The target was a Thermoprotei protein containing a phosphomevalonate dehydratase small subunit-like domain, with the sequence: MVIKYRIRTIVEGDVEGKGLVINQAVSFLGDLDPKNGVLLGKYLVKDLILFIPYGKGSTVGSYVIYGLKKYGNSPKAIVMSSADAVTITGCILADIPLFDGLPIEFFKKERMIERVRIKDNICEVFE

The starting binder was a 112-residue nanobody, numbered sequentially rather than by an antibody scheme: EVQLVESGGGLVQAGGSLRLSCVASGITSRTNQQAWYRQPPGNERDWVATIYDNNSADADSVKGRFTVSRDNAKNTLYLQMNSLEPEDTATYYCWDANLRIWGQGTLVTVSS

In silico complex, binder last:
């Protein structure tokens, strides 16, 4: 089944890949280990399209996001309900495509998605 | 219902090696993130390693000593544990992110 969502592009990039959906706010400083590319002490983020409803916490979190690029652990893209300044700054620094505008209901269930495609302000989710 | 079954635990001397296995009893996908955790006696579960496709990461406490791997044909997750230390004594659990289930665990005891 495929569902199409209209999204807003904040950092450009056409991407396709598998998705990881997180069902809670992420504190990048507290929840992301950029050296190992591990989120929430369990999920690898490298080469996935990462769906996070929103971020929280310190402005230092943008440096943690940049660390993903430094250590070669960047996701293909980040897609949010509403992007915050820390995430925006980090994704600009790391050159990670960033989008928002997904309804919060999208994030109610933590899950892996087999195929996601983002192009022309449309996020196609194949599950 | 899918179940995860760990095996391969036992008693081993410090400096030794063990290989743990986790077999899924149902259909799993190569896209699943799978992980090993451990619970030392009297403590909470700690993350050990995660594998997804050809990517893996491990905790600093086991880095260079433990290797996570997966054999998709056998639907089996492995943890190769080398240079074991008494501090590695714990019940080891496997976990699957998509199914959000745990195995029942396998005990590893490392004696000095």
């Amino acid at each position: 089944m495929v569902i199409k969502y209209r999204i807003r592009t904040i950092v450009e990039g056409d991407v396709e890949g598998k998705g990881l959906v997180i069902n809670q706010a992420v504190s990048f400083l507290g929840d992301l280990d950029p050296k190992n590319g591990v989120l929430l002490g369990k999920y690898l983020v490298k080469d996935l399209i990462l769906f996070i409803p929103y971020g929280k916490g310190s402005t230092v979190g943008s440096y943690v996001i940049y660390g993903l690029k430094k250590y070669g652990n960047s996701p293909k893209a980040i897609v949010m309900s509403s992007a915050d300044a820390v995430t925006i700054t980090g994704c600009i620094l790391a050159d990670i495509p960033l989008f928002d505008g997904l309804p919060i209901e999208f994030f109610k269930k933590e899950r892996m998605i087999e195929r996601v495609r983002i192009k022309d302000n449309i996020c196609e989710v194949f599950e | 219902e899918v179940q995860l079954v760990e095996s391969g635990g036992g008693l081993v001397q410090a400096g030794g090696s063990l290989r743990l296995s986790c077999v899924a009893s149902g259909i799993t996908s190569r896209t699943n993130q799978q992980a090993w955790y451990r619970q030392p006696p009297g403590n909470e579960r700690d993350w050990v390693a995660t594998i997804y496709d050809n990517n893996s990461a491990d905790a600093d406490s086991v880095k260079g000593r433990f290797t996570v791997s997966r054999d998709n044909a056998k639907n089996t997750l492995y943890l190769q544990m080398n240079s074991l230390e008494p501090e590695d004594t714990a019940t080891y659990y496997c976990w699957d992110a998509n199914l959000r289930i745990w195995g029942q665990g396998t005990l590893v005891t490392v004696s000095s």

The site on the target comprised strand residues Leu20, Arg111 and Met112 and loop residues Lys18, Asn23, Asn36, Val38, Gly41 to Leu44, Lys46, Leu48, Glu110 and Glu114. All structures and effects on binding came from computational prediction, not laboratory testing. Each variant carried edits to the binder and was compared with the reference, the best design up to that point.

Tyrosine 52 to leucine with alanine 57 to valine lowered predicted binding. In CDR2, Tyr52 had rested on the target's Lys18, Leu48 and Met112, and Ala57 on its Asn36. Leucine may have covered that patch less well than a ring, but the variant had no reliable pose to check.

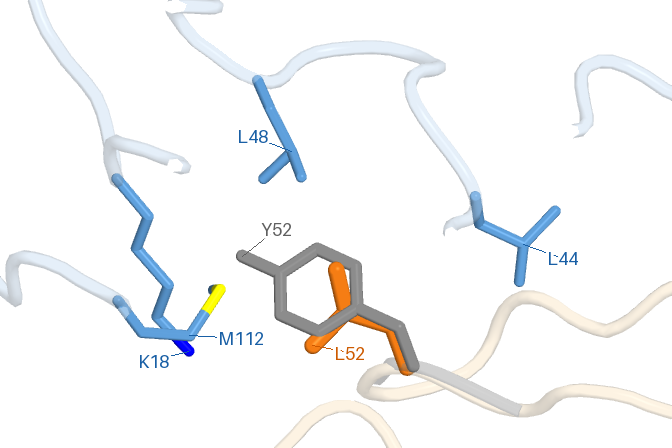
Tyrosine 52 to leucine near Lys18, Leu48 and Met112, with the old side chain gray, the new one orange and target residues blue. Dashes in these pictures mark polar contacts in a single prediction; the text goes by what most predictions agree on, which may be fewer bonds.

Aspartate 58 to threonine with alanine 97 to leucine was set against the reference, and its predicted binding was far superior. In CDR3, Ala97 had reached only the target's Tyr43, whereas leucine also met Glu110, Arg111 and Met112. Position 58 still only grazed the target's Asn36. The added nonpolar packing plausibly outweighed a lost salt bridge from binder Arg100 to target Glu110. This variant became the reference.

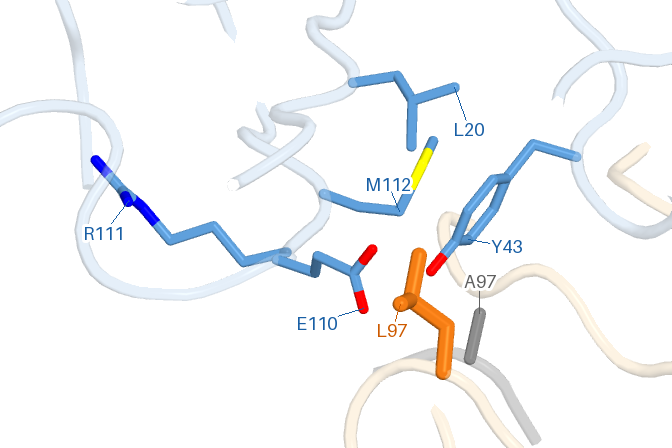
Alanine 97 to leucine beside Tyr43, Glu110, Arg111 and Met112.

The variant combining tyrosine 52 to phenylalanine, tryptophan 95 to glutamine and asparagine 98 to leucine was predicted to bind better. Phe52 added the target's Lys18 to its contacts with Leu48 and Met112. Leu98 lay against the target's Tyr43, Glu110, Arg111 and Met112, where asparagine had made little contact, while Gln95 gave up tryptophan's hold on Lys42 and Tyr43. The binder's Leu97 shifted from Glu110 toward Lys42, and its Arg100 salt bridge returned. All three edits were carried forward.

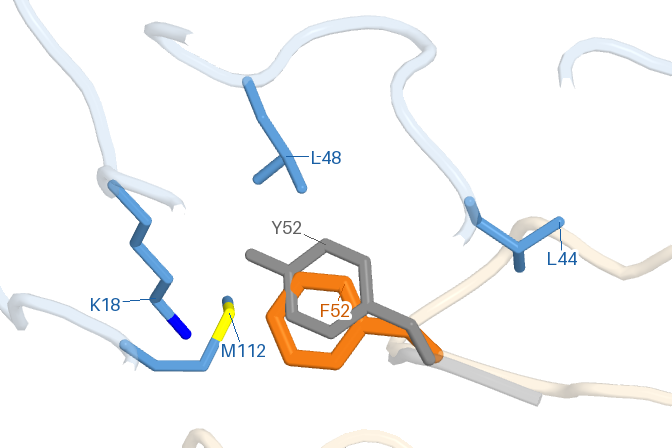
Tyrosine 52 to phenylalanine among Lys18, Leu48 and Met112.

Serine 29 to isoleucine with asparagine 55 to threonine improved predicted affinity. Thr55 kept asparagine's contact with the target's Lys46 and added Leu44, a suitable neighbor for its methyl group. Position 29 in CDR1 made no lasting contact either way, but the adjacent Arg30 gained a salt bridge to the target's Glu114, despite nearing the like-charged Lys18. This variant became the reference.

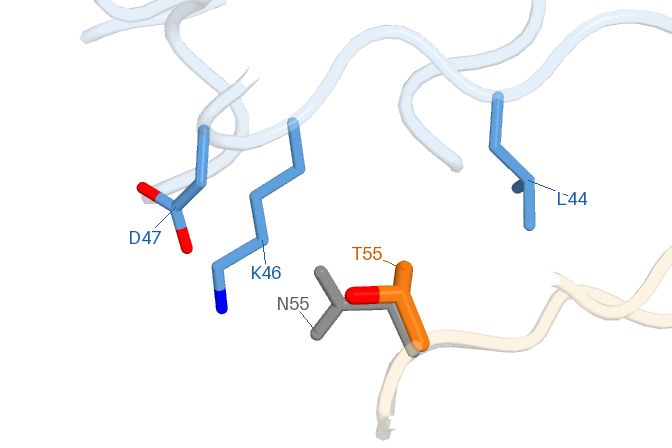
Asparagine 55 to threonine next to Leu44 and Lys46.

Introduced together, arginine 30 to glutamine, phenylalanine 52 to tyrosine and alanine 57 to isoleucine greatly loosened predicted binding. Neutral Gln30 lost the salt bridge to the target's Glu114, and Tyr52 lost Lys18. Ile57 packed more fully on the target's Asn36, Val38 and Leu44, but framework Lys63 of the binder lost its hydrogen bond to Asn36. The reference stood.

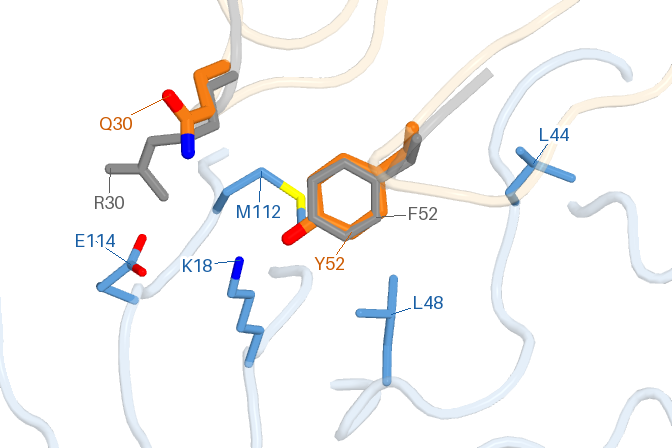
Phenylalanine 52 to tyrosine and arginine 30 to glutamine near Lys18, Leu48, Met112 and Glu114.

Glutamine 33 to serine with threonine 58 to glutamine sharply lowered predicted binding, and no dependable pose emerged. Gln33 in CDR1 had hydrogen-bonded to the backbone of the target's Leu44 and packed against Leu44 and Met112. Serine was probably too short to do the same, while Thr58 had no stable contact to lose.

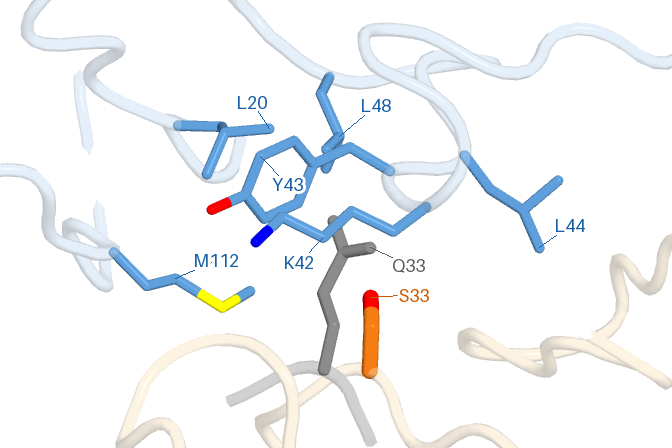
Glutamine 33 to serine facing Tyr43, Leu44 and Met112.

With phenylalanine 52 to tryptophan, leucine 98 to isoleucine and arginine 100 to asparagine, predicted binding was far inferior to the reference. Trp52 added the target's Leu44 to its contacts, but Ile98 no longer reached Glu110, and Asn100 could not replace the salt bridge to it. Losing both links to that glutamate may have outweighed the larger ring's extra contact.

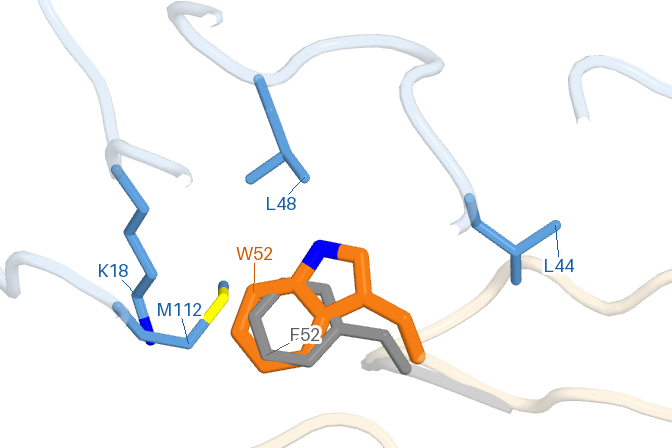
Phenylalanine 52 to tryptophan among Lys18, Leu44, Leu48 and Met112.

The variant with isoleucine 51 to phenylalanine, serine 56 to asparagine and leucine 97 to serine was expected to bind much worse. Ile51 and Ser56 had only brushed the target's Leu44, whereas Leu97 had packed on Lys42 and Tyr43. Small, polar serine seemed ill-suited to a lysine's hydrocarbon stem and an aromatic ring, although the pose was too uncertain to confirm this.

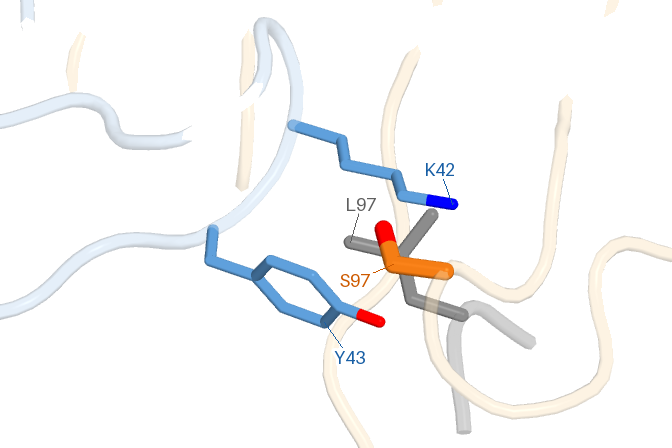
Leucine 97 to serine beside Lys42 and Tyr43.

Alanine 57 to methionine, leucine 98 to phenylalanine and arginine 100 to serine together weakened predicted affinity. Met57 packed on the target's Asn36 and Val38, Phe98 extended to Leu20 and Tyr43, and binder Asp53 gained a salt bridge to target Lys18. Ser100, however, lost the pairing with the target's Glu110, which these gains apparently did not offset.

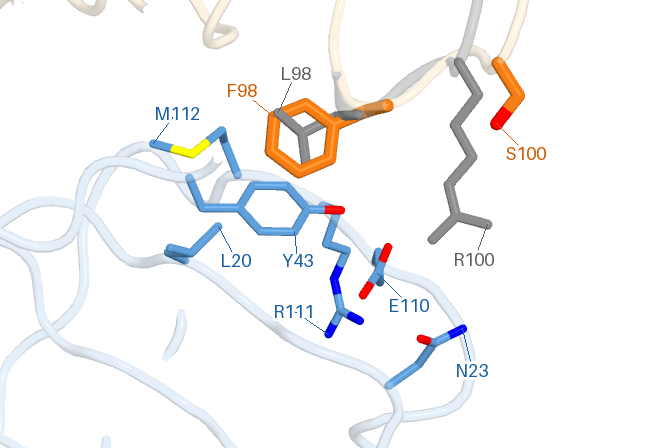
Leucine 98 to phenylalanine and arginine 100 to serine near Leu20, Tyr43, Glu110 and Met112.

Engineered into the reference, arginine 30 to asparagine, threonine 55 to alanine and serine 56 to isoleucine loosened predicted binding considerably. Asn30 forfeited the salt bridge to the target's Glu114. Ala55 lost Lys46 and only skimmed Leu44, and the bulkier Ile56 added no packing. Either loss could have contributed.

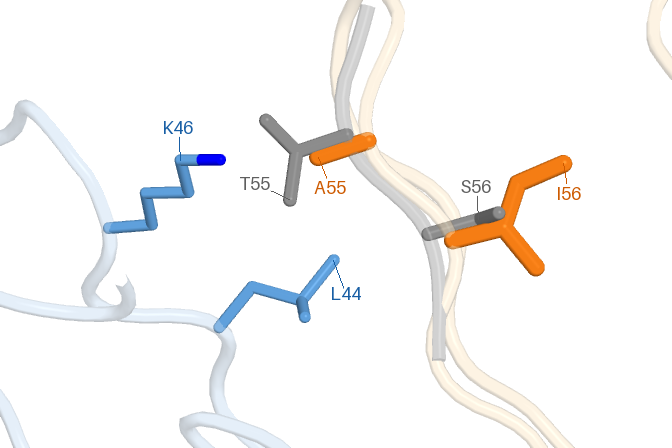
Threonine 55 to alanine and serine 56 to isoleucine by Leu44 and Lys46.

Glutamine 33 to phenylalanine with phenylalanine 52 to tyrosine greatly lowered predicted binding, leaving no trustworthy pose. A phenyl ring could not reproduce glutamine's hydrogen bond to the target's Leu44 backbone, and tyrosine returned a hydroxyl to the largely nonpolar Leu48 and Met112 patch. The two effects could not be separated.

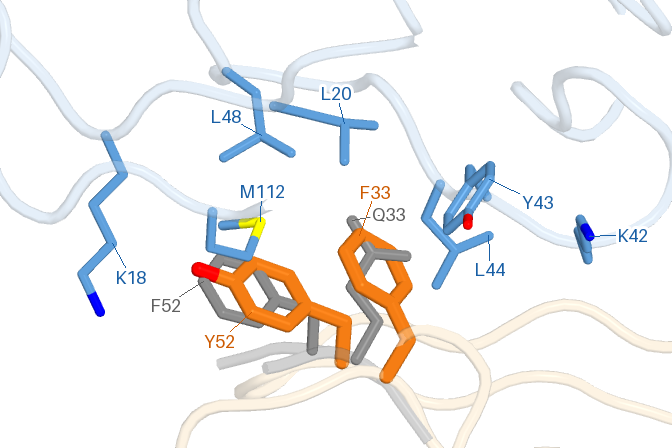
Glutamine 33 to phenylalanine and phenylalanine 52 to tyrosine around Leu44, Leu48 and Met112.

Threonine 31 to isoleucine, threonine 58 to asparagine and leucine 98 to alanine gave modelled binding far inferior to the reference. Position 31 remained marginal and position 58 stayed off the target. Ala98 lost all of leucine's packing on the target's Glu110, Arg111 and Met112, making the shortened side chain the likeliest cause.

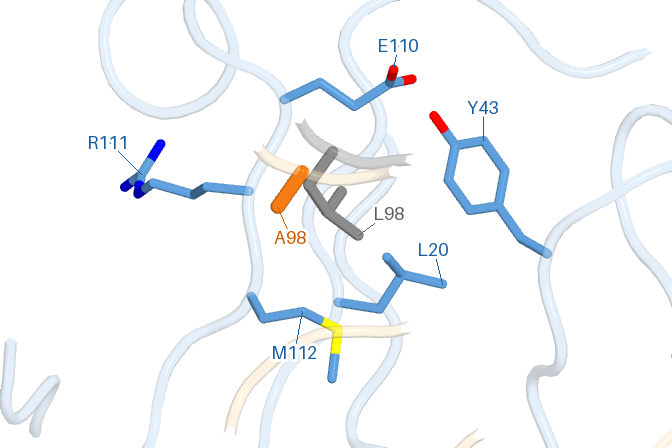
Leucine 98 to alanine opposite Glu110, Arg111 and Met112.

The variant with phenylalanine 52 to leucine, aspartate 53 to threonine and leucine 97 to glutamine was predicted to bind much worse. It removed the ring from the target's Leu48 and Met112, took a negative charge from near Lys18, and put a polar amide where leucine had met Tyr43. Without a credible pose, the cause remained open.

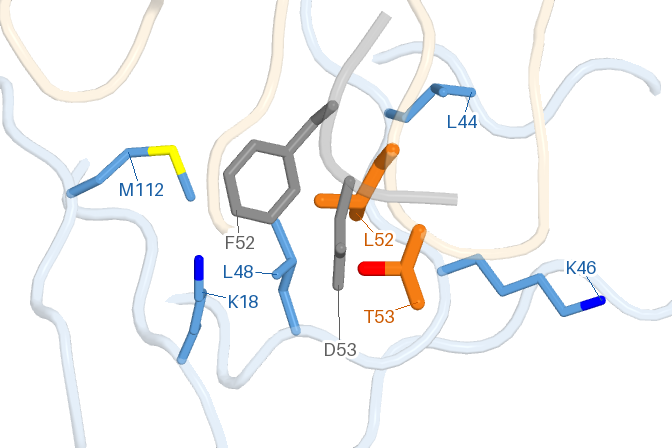
Phenylalanine 52 to leucine and aspartate 53 to threonine near Lys18, Leu48 and Met112.

Phenylalanine 52 to histidine with threonine 58 to isoleucine weakened computed affinity. His52 kept the target's Leu48 and Met112 but lost Lys18, and Ile58 made no persistent contact. Binder Asp53 gained a salt bridge to Lys18, while binder Gln33 lost Met112. The smaller, more polar ring probably suited this patch less well.

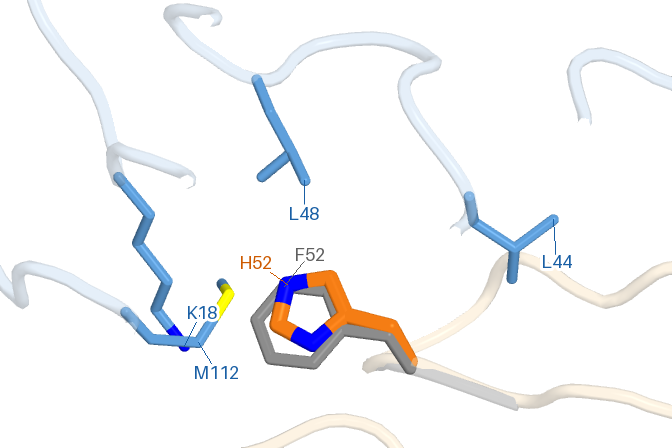
Phenylalanine 52 to histidine among Lys18, Leu48 and Met112.

Built into the reference, leucine 97 to valine and leucine 98 to phenylalanine markedly loosened predicted binding. Phe98 again reached the target's Leu20 and Tyr43, but the shorter Val97 lost Lys42. The binder's Trp47 and Thr50 also stopped packing on Lys42, and its Arg30 salt bridge broke, suggesting that the nanobody sat differently.

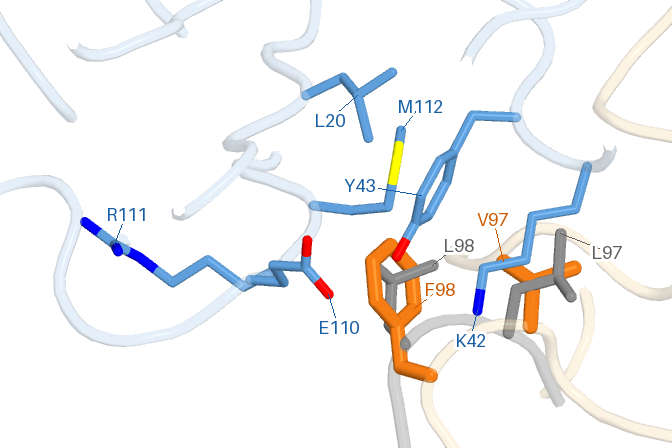
Leucine 98 to phenylalanine and leucine 97 to valine near Leu20, Lys42, Tyr43 and Met112.

Asparagine 32 to isoleucine with alanine 57 to leucine sharply lowered predicted binding, with no well-defined pose. Asn32 had only grazed the target's Met112, and Ala57 its Asn36, Val38 and Leu44. Crowding was possible, but these slight contacts did not explain the result.

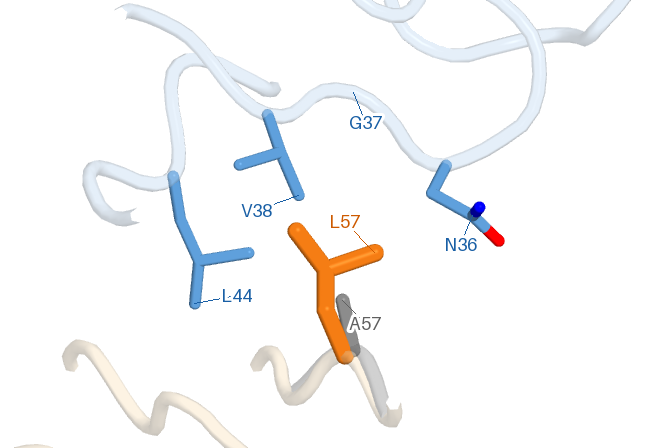
Alanine 57 to leucine, overlaid on the reference pose, near Asn36, Val38 and Leu44.

The best design carried Ile29, Phe52, Thr55, Thr58, Gln95, Leu97 and Leu98. It had a confidently modelled interface and was predicted to bind far better than the starting nanobody. Its sequence was: EVQLVESGGGLVQAGGSLRLSCVASGITIRTNQQAWYRQPPGNERDWVATIFDNTSATADSVKGRFTVSRDNAKNTLYLQMNSLEPEDTATYYCQDLLLRIWGQGTLVTVSS

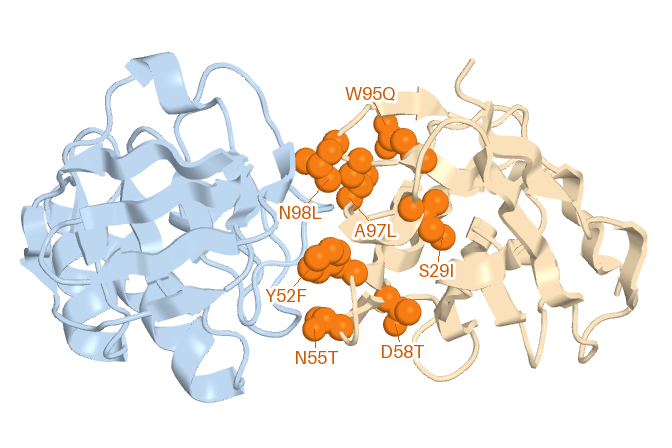
The final complex, with the target pale blue, the binder pale orange and side chains that differ from the start as orange spheres.

Because edits always came in groups, preferences at single positions were inferences. The predictions favored a nonpolar center in the binder: phenylalanine at 52 against the target's Lys18, Leu48 and Met112, leucine at 97 against Lys42 and Tyr43, leucine at 98 along Glu110 to Met112, and threonine at 55 against Leu44 and Lys46. Around it they favored polar anchors, with binder Gln33 and Thr50 bonded to the target backbone at Leu44 and Lys42, binder Lys63 bonded to Asn36, and arginines at 30 and 100 paired with the target's Glu114 and Glu110. They disfavored variants that replaced Gln33, neutralized either arginine, enlarged Ala57, or put smaller or more polar residues at 52, 97 or 98. Variants with larger rings at 52 or 98 gained contacts but no predicted affinity, so fit appeared to matter more than bulk.